# A minibinder interface on an Actinomycetes DUF952 protein

The binder covers a mixed surface on its target, a DUF952 domain-containing protein from Actinomycetes. The site combines a short helix ending in a glutamate, a largely nonpolar patch of strand and helix residues, and an aromatic stretch that leads into a loop.

Target sequence: MLHLMPLAAWRAHSGAWIRPGSLATEGFIHCTSDEATLTAVANHFYRGHPGDFVVLVIDPEAVSAEIRYEAAAPAPPPGVASDVLFPHVYGPIENSAVVSAMYARRDLTGEFVGFEARPPLDETHHLADRAADSEME

The starting minibinder, 85 residues long: MMSLREVMRGARDILENVEDVRERRRALRRLFERFLRENGSREALRRRYSPEDLKREAYEVGMDFLYPQLWMLIYSPSGSPFGFF

Folding the sequences together gives this model.
Amino acid sequence: MLHLMPLAAWRAHSGAWIRPGSLATEGFIHCTSDEATLTAVANHFYRGHPGDFVVLVIDPEAVSAEIRYEAAAPAPPPGVASDVLFPHVYGPIENSAVVSAMYARRDLTGEFVGFEARPPLDETHHLADRAADSEME
Amino acid sequence: MMSLREVMRGARDILENVEDVRERRRALRRLFERFLRENGSREALRRRYSPEDLKREAYEVGMDFLYPQLWMLIYSPSGSPFGFF
Repeated sequence: MLHLMPLAAWRAHSGAWIRPGSLATEGFIHCTSDEATLTAVANHFYRGHPGDFVVLVIDPEAVSAEIRYEAAAPAPPPGVASDVLFPHVYGPIENSAVVSAMYARRDLTGEFVGFEARPPLDETHHLADRAADSEME
Repeated sequence: MMSLREVMRGARDILENVEDVRERRRALRRLFERFLRENGSREALRRRYSPEDLKREAYEVGMDFLYPQLWMLIYSPSGSPFGFF
């Protein structure tokens, strides 16, 4: 189960729980079941958004909150078939449910073109400085 | 005309005072649609408020998670105030 979020927000989060804004505003956390669907989501909602993105790989069996597999509303993003169901997590996600992370690869226009297991090189070399800048963003 | 600070305070008040999540989502949508309407267009809002303005205001009201919703409303290709995080 995959969850997309800003890398800076992931690095700045504290505590044992993941609480994206959608939990407060919509009552659930958005996820996808595969990378192709996630790429379509990323480009539909976040193409051109500044800063780097992380994908949390989540073990659904380690999540205590209810998970419902639901159709996109009002409609799926472009490039996603209408019968694709999305995992919606109706509560916060434990940090311990995150089994790995992937990092979004973007082209010069901000288009999402894939995900890789390795963080961006600049983030690795200047983690403290990048974290401070990202927290202020 | 509704300012960025006014819409942020309105959103905070909804989140603090509306317990039912479906009512909360509806109230937030109405608030953001009013913000858009009073400012004329998404293009007008882009000219008035940078992404840095959105981040600063969300941080100052103690609701930094609201930055994504405002970025979604003003800048996202989707045109929706509700995104993926």

Binder helices 1 and 2 meet target residues Ala24 to Gly27. Helix 5 lies against the target's Gly21 and its Phe45 to His49 stretch, while the binder's terminal loop passes target His44 and places two phenylalanines on the nonpolar patch.

All structures and binding changes described here are computational predictions, unconfirmed by measurement. Each design is made from, and compared with, the best one so far, called the reference. Replacements always refer to the binder.

## The terminal loop and the supporting helices

Design 1 combines F82M and F85Y in the terminal loop. Binder Phe82 rests on target Glu26, and Phe85 sits against target Met5, Pro6, Tyr46 and Phe53. Once both replacements are introduced, the binder is predicted to become neither tighter nor weaker, so the starting design remains the reference.

Met82 only grazes target Glu26 and Phe45. Tyr85 keeps a backbone hydrogen bond to target Tyr46 without the former packing, and binder Arg25 loses its salt bridge to target Glu26. The contacts do not explain why these losses are tolerated.

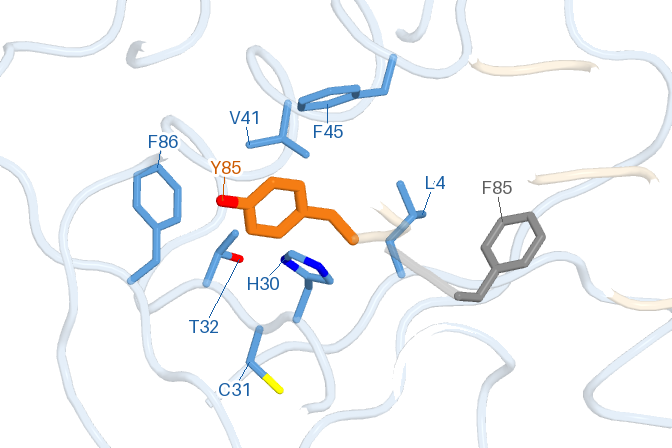
F85Y near target Leu4, His30, Val41 and Phe45, with the old binder laid onto the new pose, the old side chain gray, the new one orange and target residues blue. In every panel, a dashed line is a polar contact in that particular model; only those that persist from model to model count as bonds in the text.

Design 2 makes E16R in helix 1, where the glutamate has no lasting contact with the target. The E16R variant is predicted to gain affinity, and it becomes the reference.

Arg16 has no stable partner on the target either. Elsewhere, binder Phe85 gains packing against target Val41 and Phe45, while Phe84 loses its contacts with target Tyr46 and the binder's Arg25 salt bridge disappears. Reversing the charge may act indirectly, through the binder's fold or overall electrostatics.

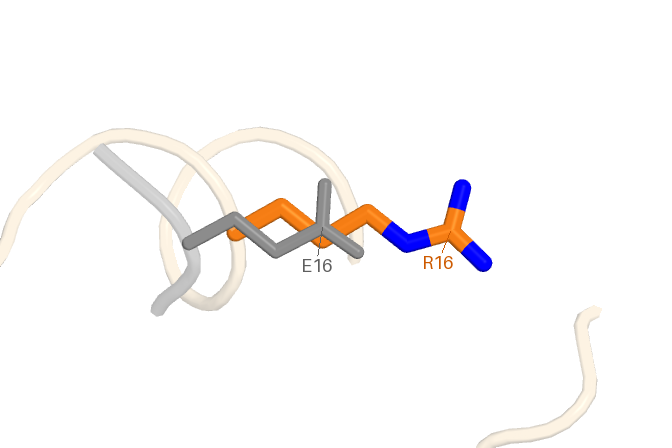
E16R, with no target residue close enough to be drawn.

Design 3 places K55P in helix 4, at a lysine that does not steadily engage the target. The K55P variant will presumably show weaker binding than the reference, according to the prediction, and is dropped. It cannot be placed reliably on the target. Proline lacks the backbone NH that a helix uses for hydrogen bonding, so it may distort helix 4.

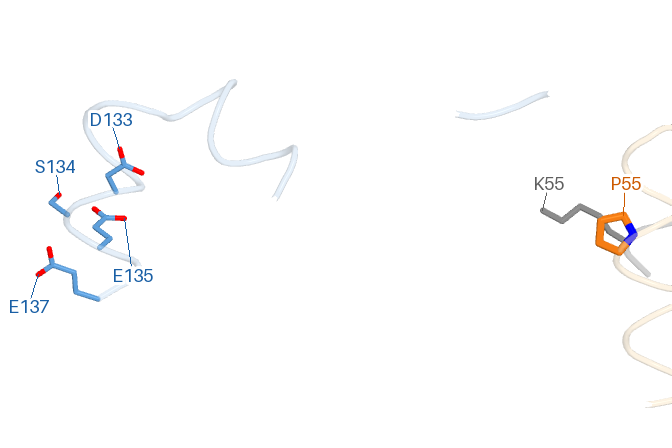
K55P with target Asp133, Ser134, Glu135 and Glu137.

Design 4 enlarges the loop's Phe82, which lies against target Glu26, through F82W. As long as F82W is included, the binder is expected to underperform the reference, so phenylalanine stays. Tryptophan meets the same glutamate and finds no further partner. Its larger ring may be harder to accommodate beside this polar residue, though the contacts show no clear cause.

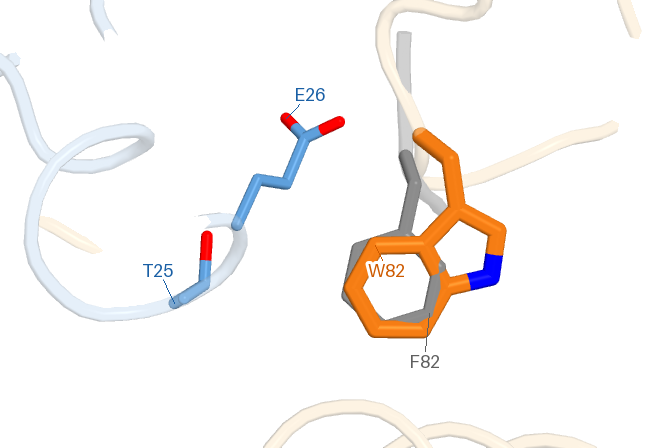
F82W beside target Thr25 and Glu26.

Design 5 pairs L28S in helix 2 with S78L in the loop. Leu28 leans on target Thr25, while Ser78 fits against target His44 and Phe45 and shares a backbone-to-backbone hydrogen bond with that histidine. Once the pair is introduced, predicted binding becomes much weaker, and neither replacement is kept.

No dependable bound arrangement emerges. Serine may give up useful nonpolar packing at position 28, and leucine may crowd the close backbone approach at 78, but this design cannot separate the two effects.

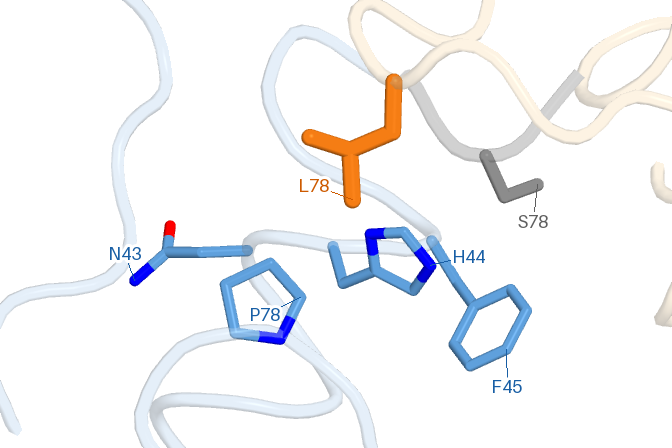
S78L near target Asn43, His44, Phe45 and Pro78, with the variant laid onto the earlier design's pose.

Design 6 applies K55L to the helix 4 lysine, which has no regular target partner. The K55L variant is predicted to lose affinity and is set aside.

Leu55 forms no steady contact, although binder Pro68 now touches target Pro6 and Tyr46 and the binder's Arg25 salt bridge returns. These gains do not account for the outcome. One possibility is that position 55 is better served by a polar side chain.

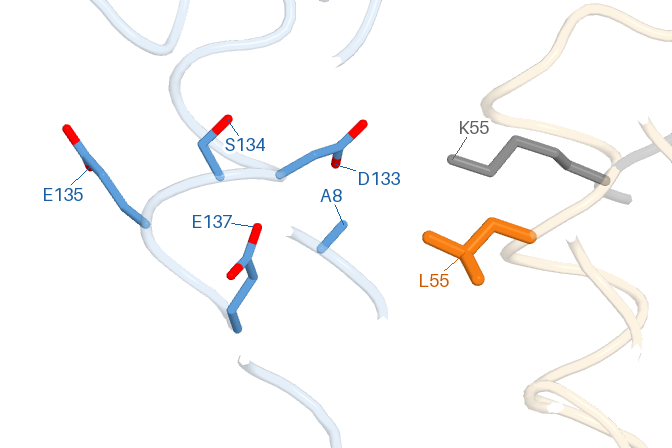
K55L with target Ala8, Asp133, Ser134, Glu135 and Glu137.

Design 7 introduces S78R at the loop serine that nestles against target His44 and Phe45. The S78R variant is expected to show weaker binding than the reference and is not carried forward. Its position on the target is too uncertain to assign contacts. A long, charged side chain may fit poorly where the two backbones come together.

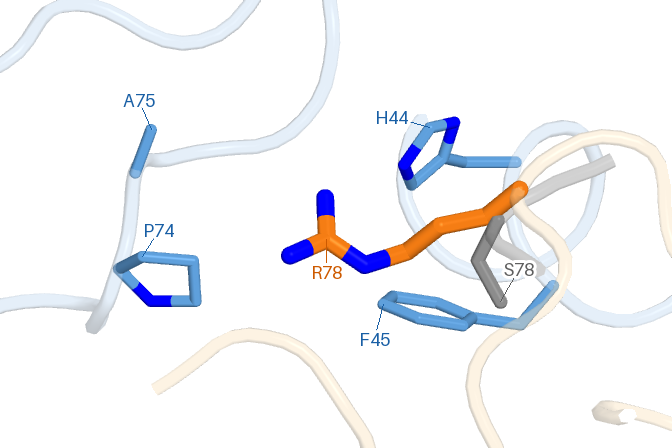
S78R with target His44, Phe45, Pro74 and Ala75.

## Helix 5 and the adjoining loop

Design 8 makes Q69M in helix 5, where glutamine only brushes target Thr25. With Q69M included, the binder is predicted to outbind the reference, and the replacement joins E16R in a new reference.

Met69 settles against Thr25, while binder Phe85 loses its contact with target Phe45. Methionine's flexible, nonpolar chain probably suits the threonine's methyl group better than a polar amide does.

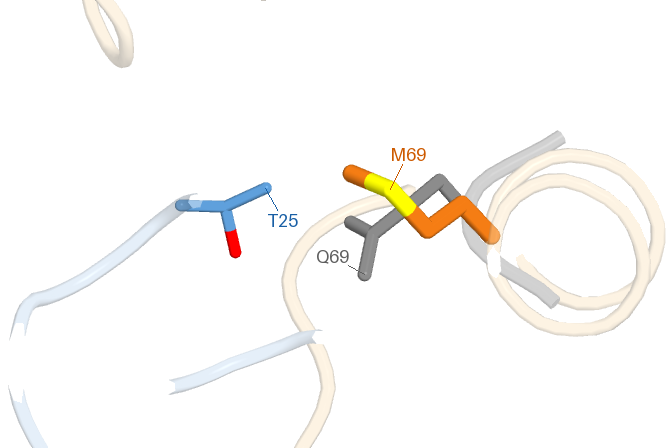
Q69M beside target Thr25.

Design 9 tries S78R with Met69 in place, again replacing the serine that contacts target His44 and Phae45. Once S78R is introduced here, the binder becomes far weaker in the prediction, and the reference stands.

Arg78 touches both residues and hydrogen-bonds to His44, but the backbone-to-backbone bond is gone and the binder shifts. Binder Tyr67 loses its hydrogen bond to target His49, and Ser76 loses its bonds to the backbone of target His44 and Phe45. Making room for arginine seems to disturb the neighboring interface.

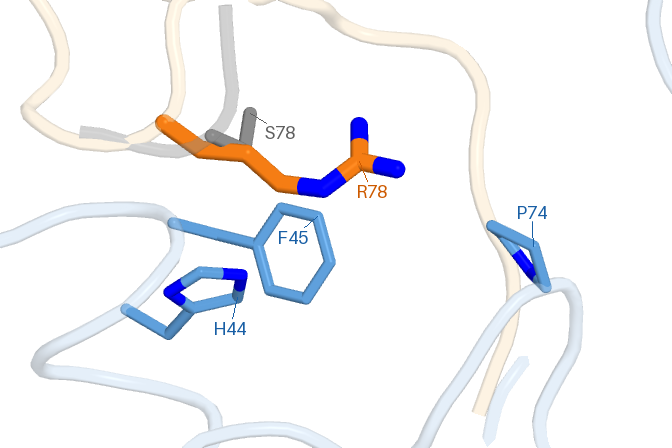
S78R beside target His44, Phe45 and Pro74.

Design 10 puts P68Y into helix 5, where the reference's proline has no persistent target contact. The P68Y variant is predicted to gain a great deal of affinity and takes over as the reference.

Tyr68 reaches target Pro6 and His49. In the loop, binder Phe84 trades target Phe45 and Phe86 for Leu4 and Tyr46, and Phe85 leaves target Leu4. The new ring probably fills space between two separate segments of the target, and removing proline may also steady the helix.

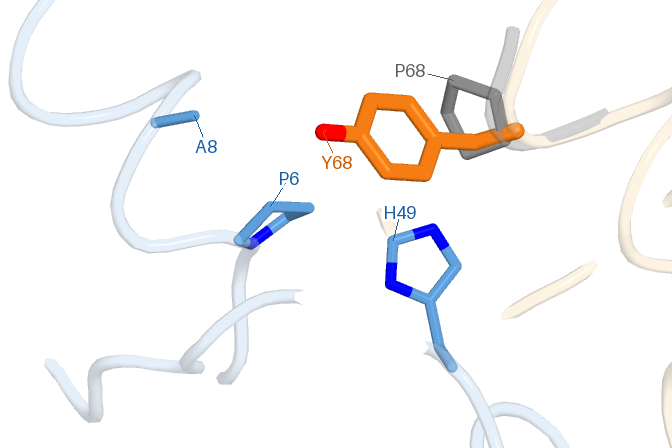
P68Y with target Pro6, Ala8 and His49.

## The target's short helix and nonpolar patch

Design 11 combines R25K in helix 2 with M72G in helix 5. Arg25 lies along target Glu26 and forms a salt bridge with it, while Met72 presses against target Phe45 and Tyr46. The double variant is expected to show stronger binding than the reference, and both replacements are carried forward.

Lys25 preserves the arginine's interactions, whereas Gly72 has no steady target contact. Binder Phe85 gains packing with target Tyr46 and Phe53, although Ser76 and Gly83 lose hydrogen bonds to the target. Removing methionine may let the loop's tip settle, but this design alone cannot assign the gain to either replacement.

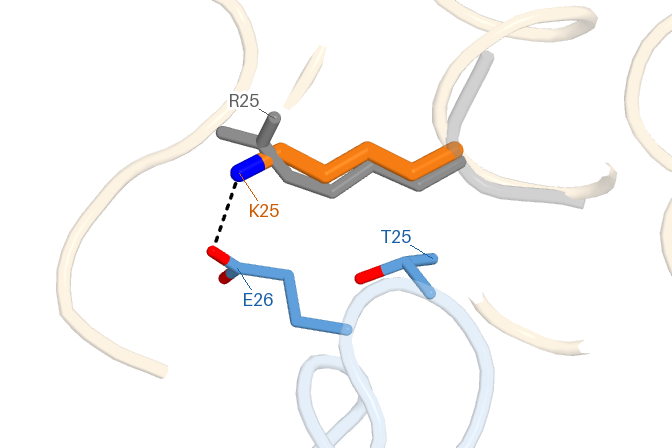
R25K beside target Thr25 and Glu26.

Design 12 adds a hydroxyl through F84Y. The loop's Phe84 sits among target His30, Cys31, Thr32, Leu38, Val41 and Tyr46. With F84Y included, predicted binding tracks the reference closely, so phenylalanine is retained.

Tyr84 keeps most of the packing, reaches target His3 and Leu4, and hydrogen-bonds to target Thr32 and the Leu2 backbone. These bonds may only repay the cost of taking the hydroxyl out of water.

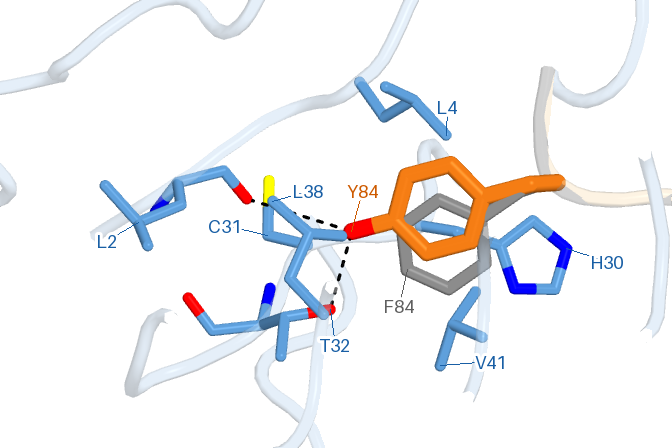
F84Y among target Leu2, Leu4, His30, Cys31, Thr32, Leu38 and Val41.

Design 13 makes K25R, restoring arginine where lysine pairs with target Glu26. Once K25R is introduced, modelled binding becomes neither tighter nor weaker, and Lys25 stays.

Arginine keeps the salt bridge without the packing, and binder Ser76 regains a hydrogen bond to the backbone of target Phe45. Since either positive residue serves when Gly72 is present, M72G is the likelier source of the gain in design 11.

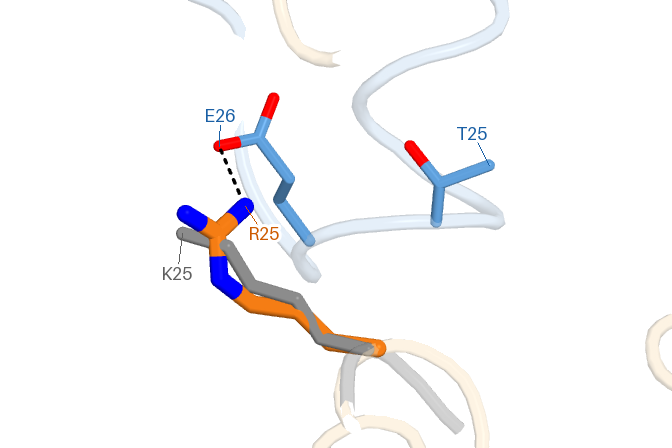
K25R beside target Thr25 and Glu26.

Design 14 introduces R24Y in helix 2, where binder Arg24 hydrogen-bonds to the backbone of target Ala24. The R24Y variant is predicted to suffer a large loss of affinity and is discarded.

The model yields no trustworthy placement for it. Arginine is well suited to donating hydrogen bonds to a backbone carbonyl near the end of a helix, and a rigid, neutral tyrosine probably cannot reproduce that geometry.

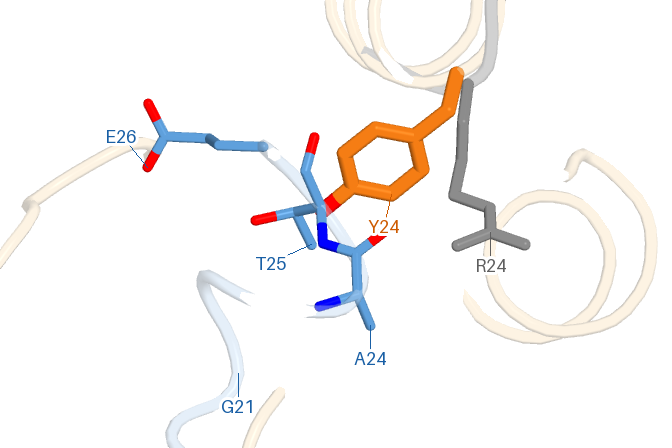
R24Y near target Gly21, Ala24, Thr25 and Glu26, with the variant laid onto the earlier design's pose.

## Target His49, Thr25 and the periphery

Design 15 combines M69N and W71Y in helix 5. Met69 contacts target Thr25, and Trp71 spans target Tyr46, Gly48 and His49. The variant is expected to show binding on par with the reference, which is unchanged.

Asn69 only skims Thr25, binder Phe65 loses touch with that threonine, and Tyr71 retains just His49. New contacts from binder Ser76 to the target's Phe45 backbone and from Phe84 to target Leu4 may compensate, but the replacements' separate effects are unknown.

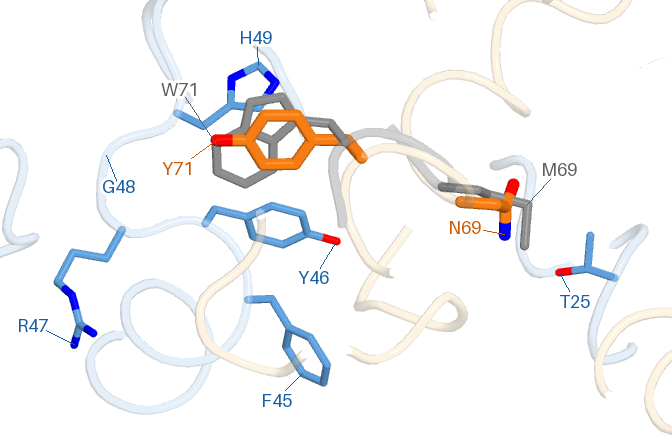
W71Y and M69N with target Thr25, Phe45, Tyr46, Gly48 and His49.

Design 16 removes a hydroxyl from helix 5 with Y67F. Tyr67 both rests against target His49 and hydrogen-bonds to it. As long as Y67F is included, the binder is predicted to track the reference closely, and the replacement is not adopted. Phe67 keeps the packing without the bond, suggesting that the hydroxyl contributes little.

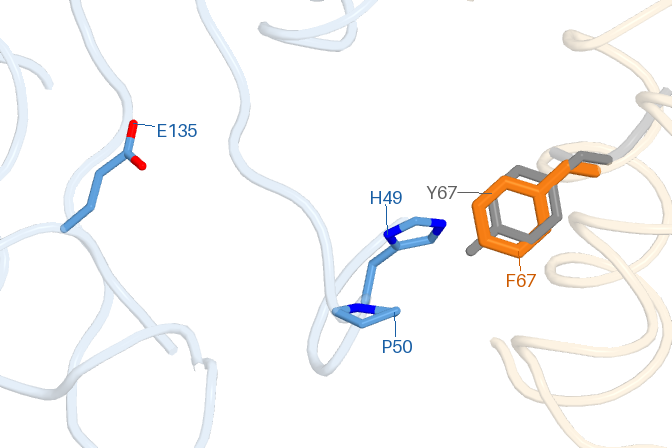
Y67F with target His49, Pro50 and Glu135.

Design 17 makes K55N in helix 4, where lysine still lacks a steady target contact. Once K55N is introduced, computed binding is essentially unchanged, so Lys55 remains.

Asparagine likewise makes no lasting contact. Its acceptance, unlike that of leucine or proline, suggests that polarity matters more than charge here, although those replacements were made in an earlier reference.

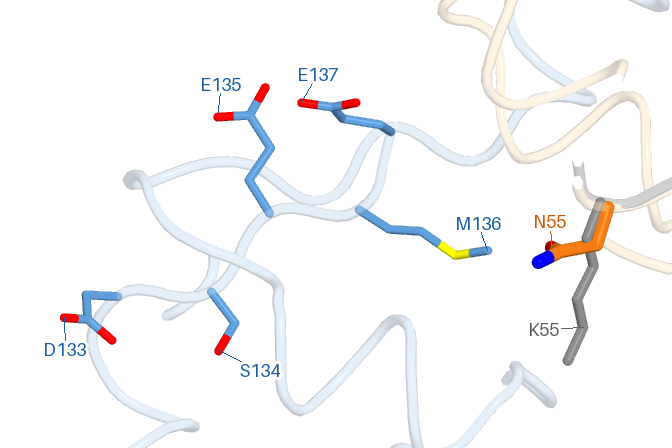
K55N with target residues Asp133 to Glu137.

Design 18 applies L28H to the helix 2 leucine that sits against target Thr25. The L28H variant is predicted to keep about the affinity of the reference and does not displace it. His28 makes only glancing contact with the threonine, so close packing from this position appears dispensable, perhaps because other binder residues also cover Thr25.

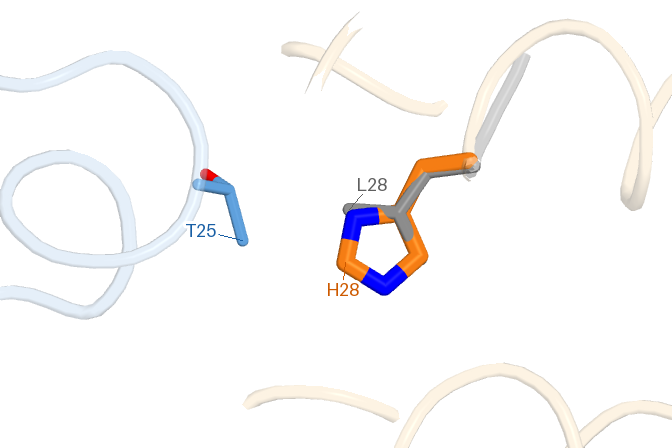
L28H beside target Thr25.

## The interface as a whole

The best overall is design 11, carrying E16R, R25K, P68Y, Q69M and M72G. It is predicted to bind far better than the starting design, and its interface is modelled with confidence.

Final sequence: MMSLREVMRGARDILRNVEDVRERKRALRRLFERFLRENGSREALRRRYSPEDLKREAYEVGMDFLYYMLWGLIYSPSGSPFGFF

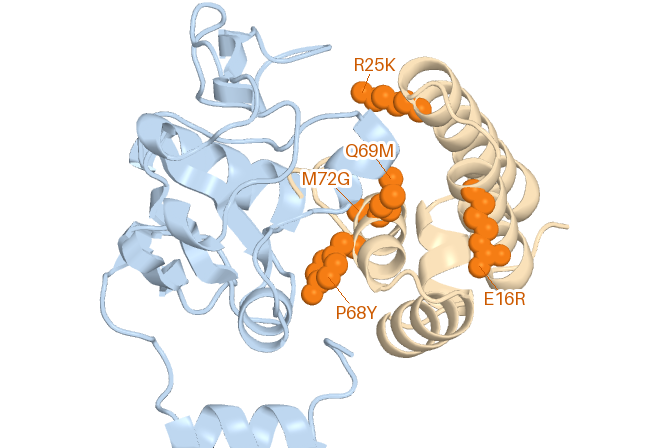
The whole final complex, with the target pale blue, the binder pale orange and side chains that differ from the start as orange spheres.

Along the target's short helix, the predictions favor arginine at binder position 24 to bond with the Ala24 backbone, and methionine at 69 to join binder Leu15, Leu28 and Phe65 around Thr25. Either lysine or arginine at 25 can pair with target Glu26. Across target Pro6 and His49 they strongly favor tyrosine at 68, flanked by aromatic rings at 67 and 71, and probably a minimal residue at 72.

In the terminal loop, they favor a small serine at 78, its backbone paired with target His44. Aromatic rings at 84 and 85 cover the nonpolar patch, with no evident benefit from added hydroxyls. Away from direct contact, arginine is preferred to glutamate at 16, and a polar residue suits 55. The changes to avoid, on these predictions, are bulk at 78, tyrosine at 24, tryptophan at 82, and proline or leucine at 55.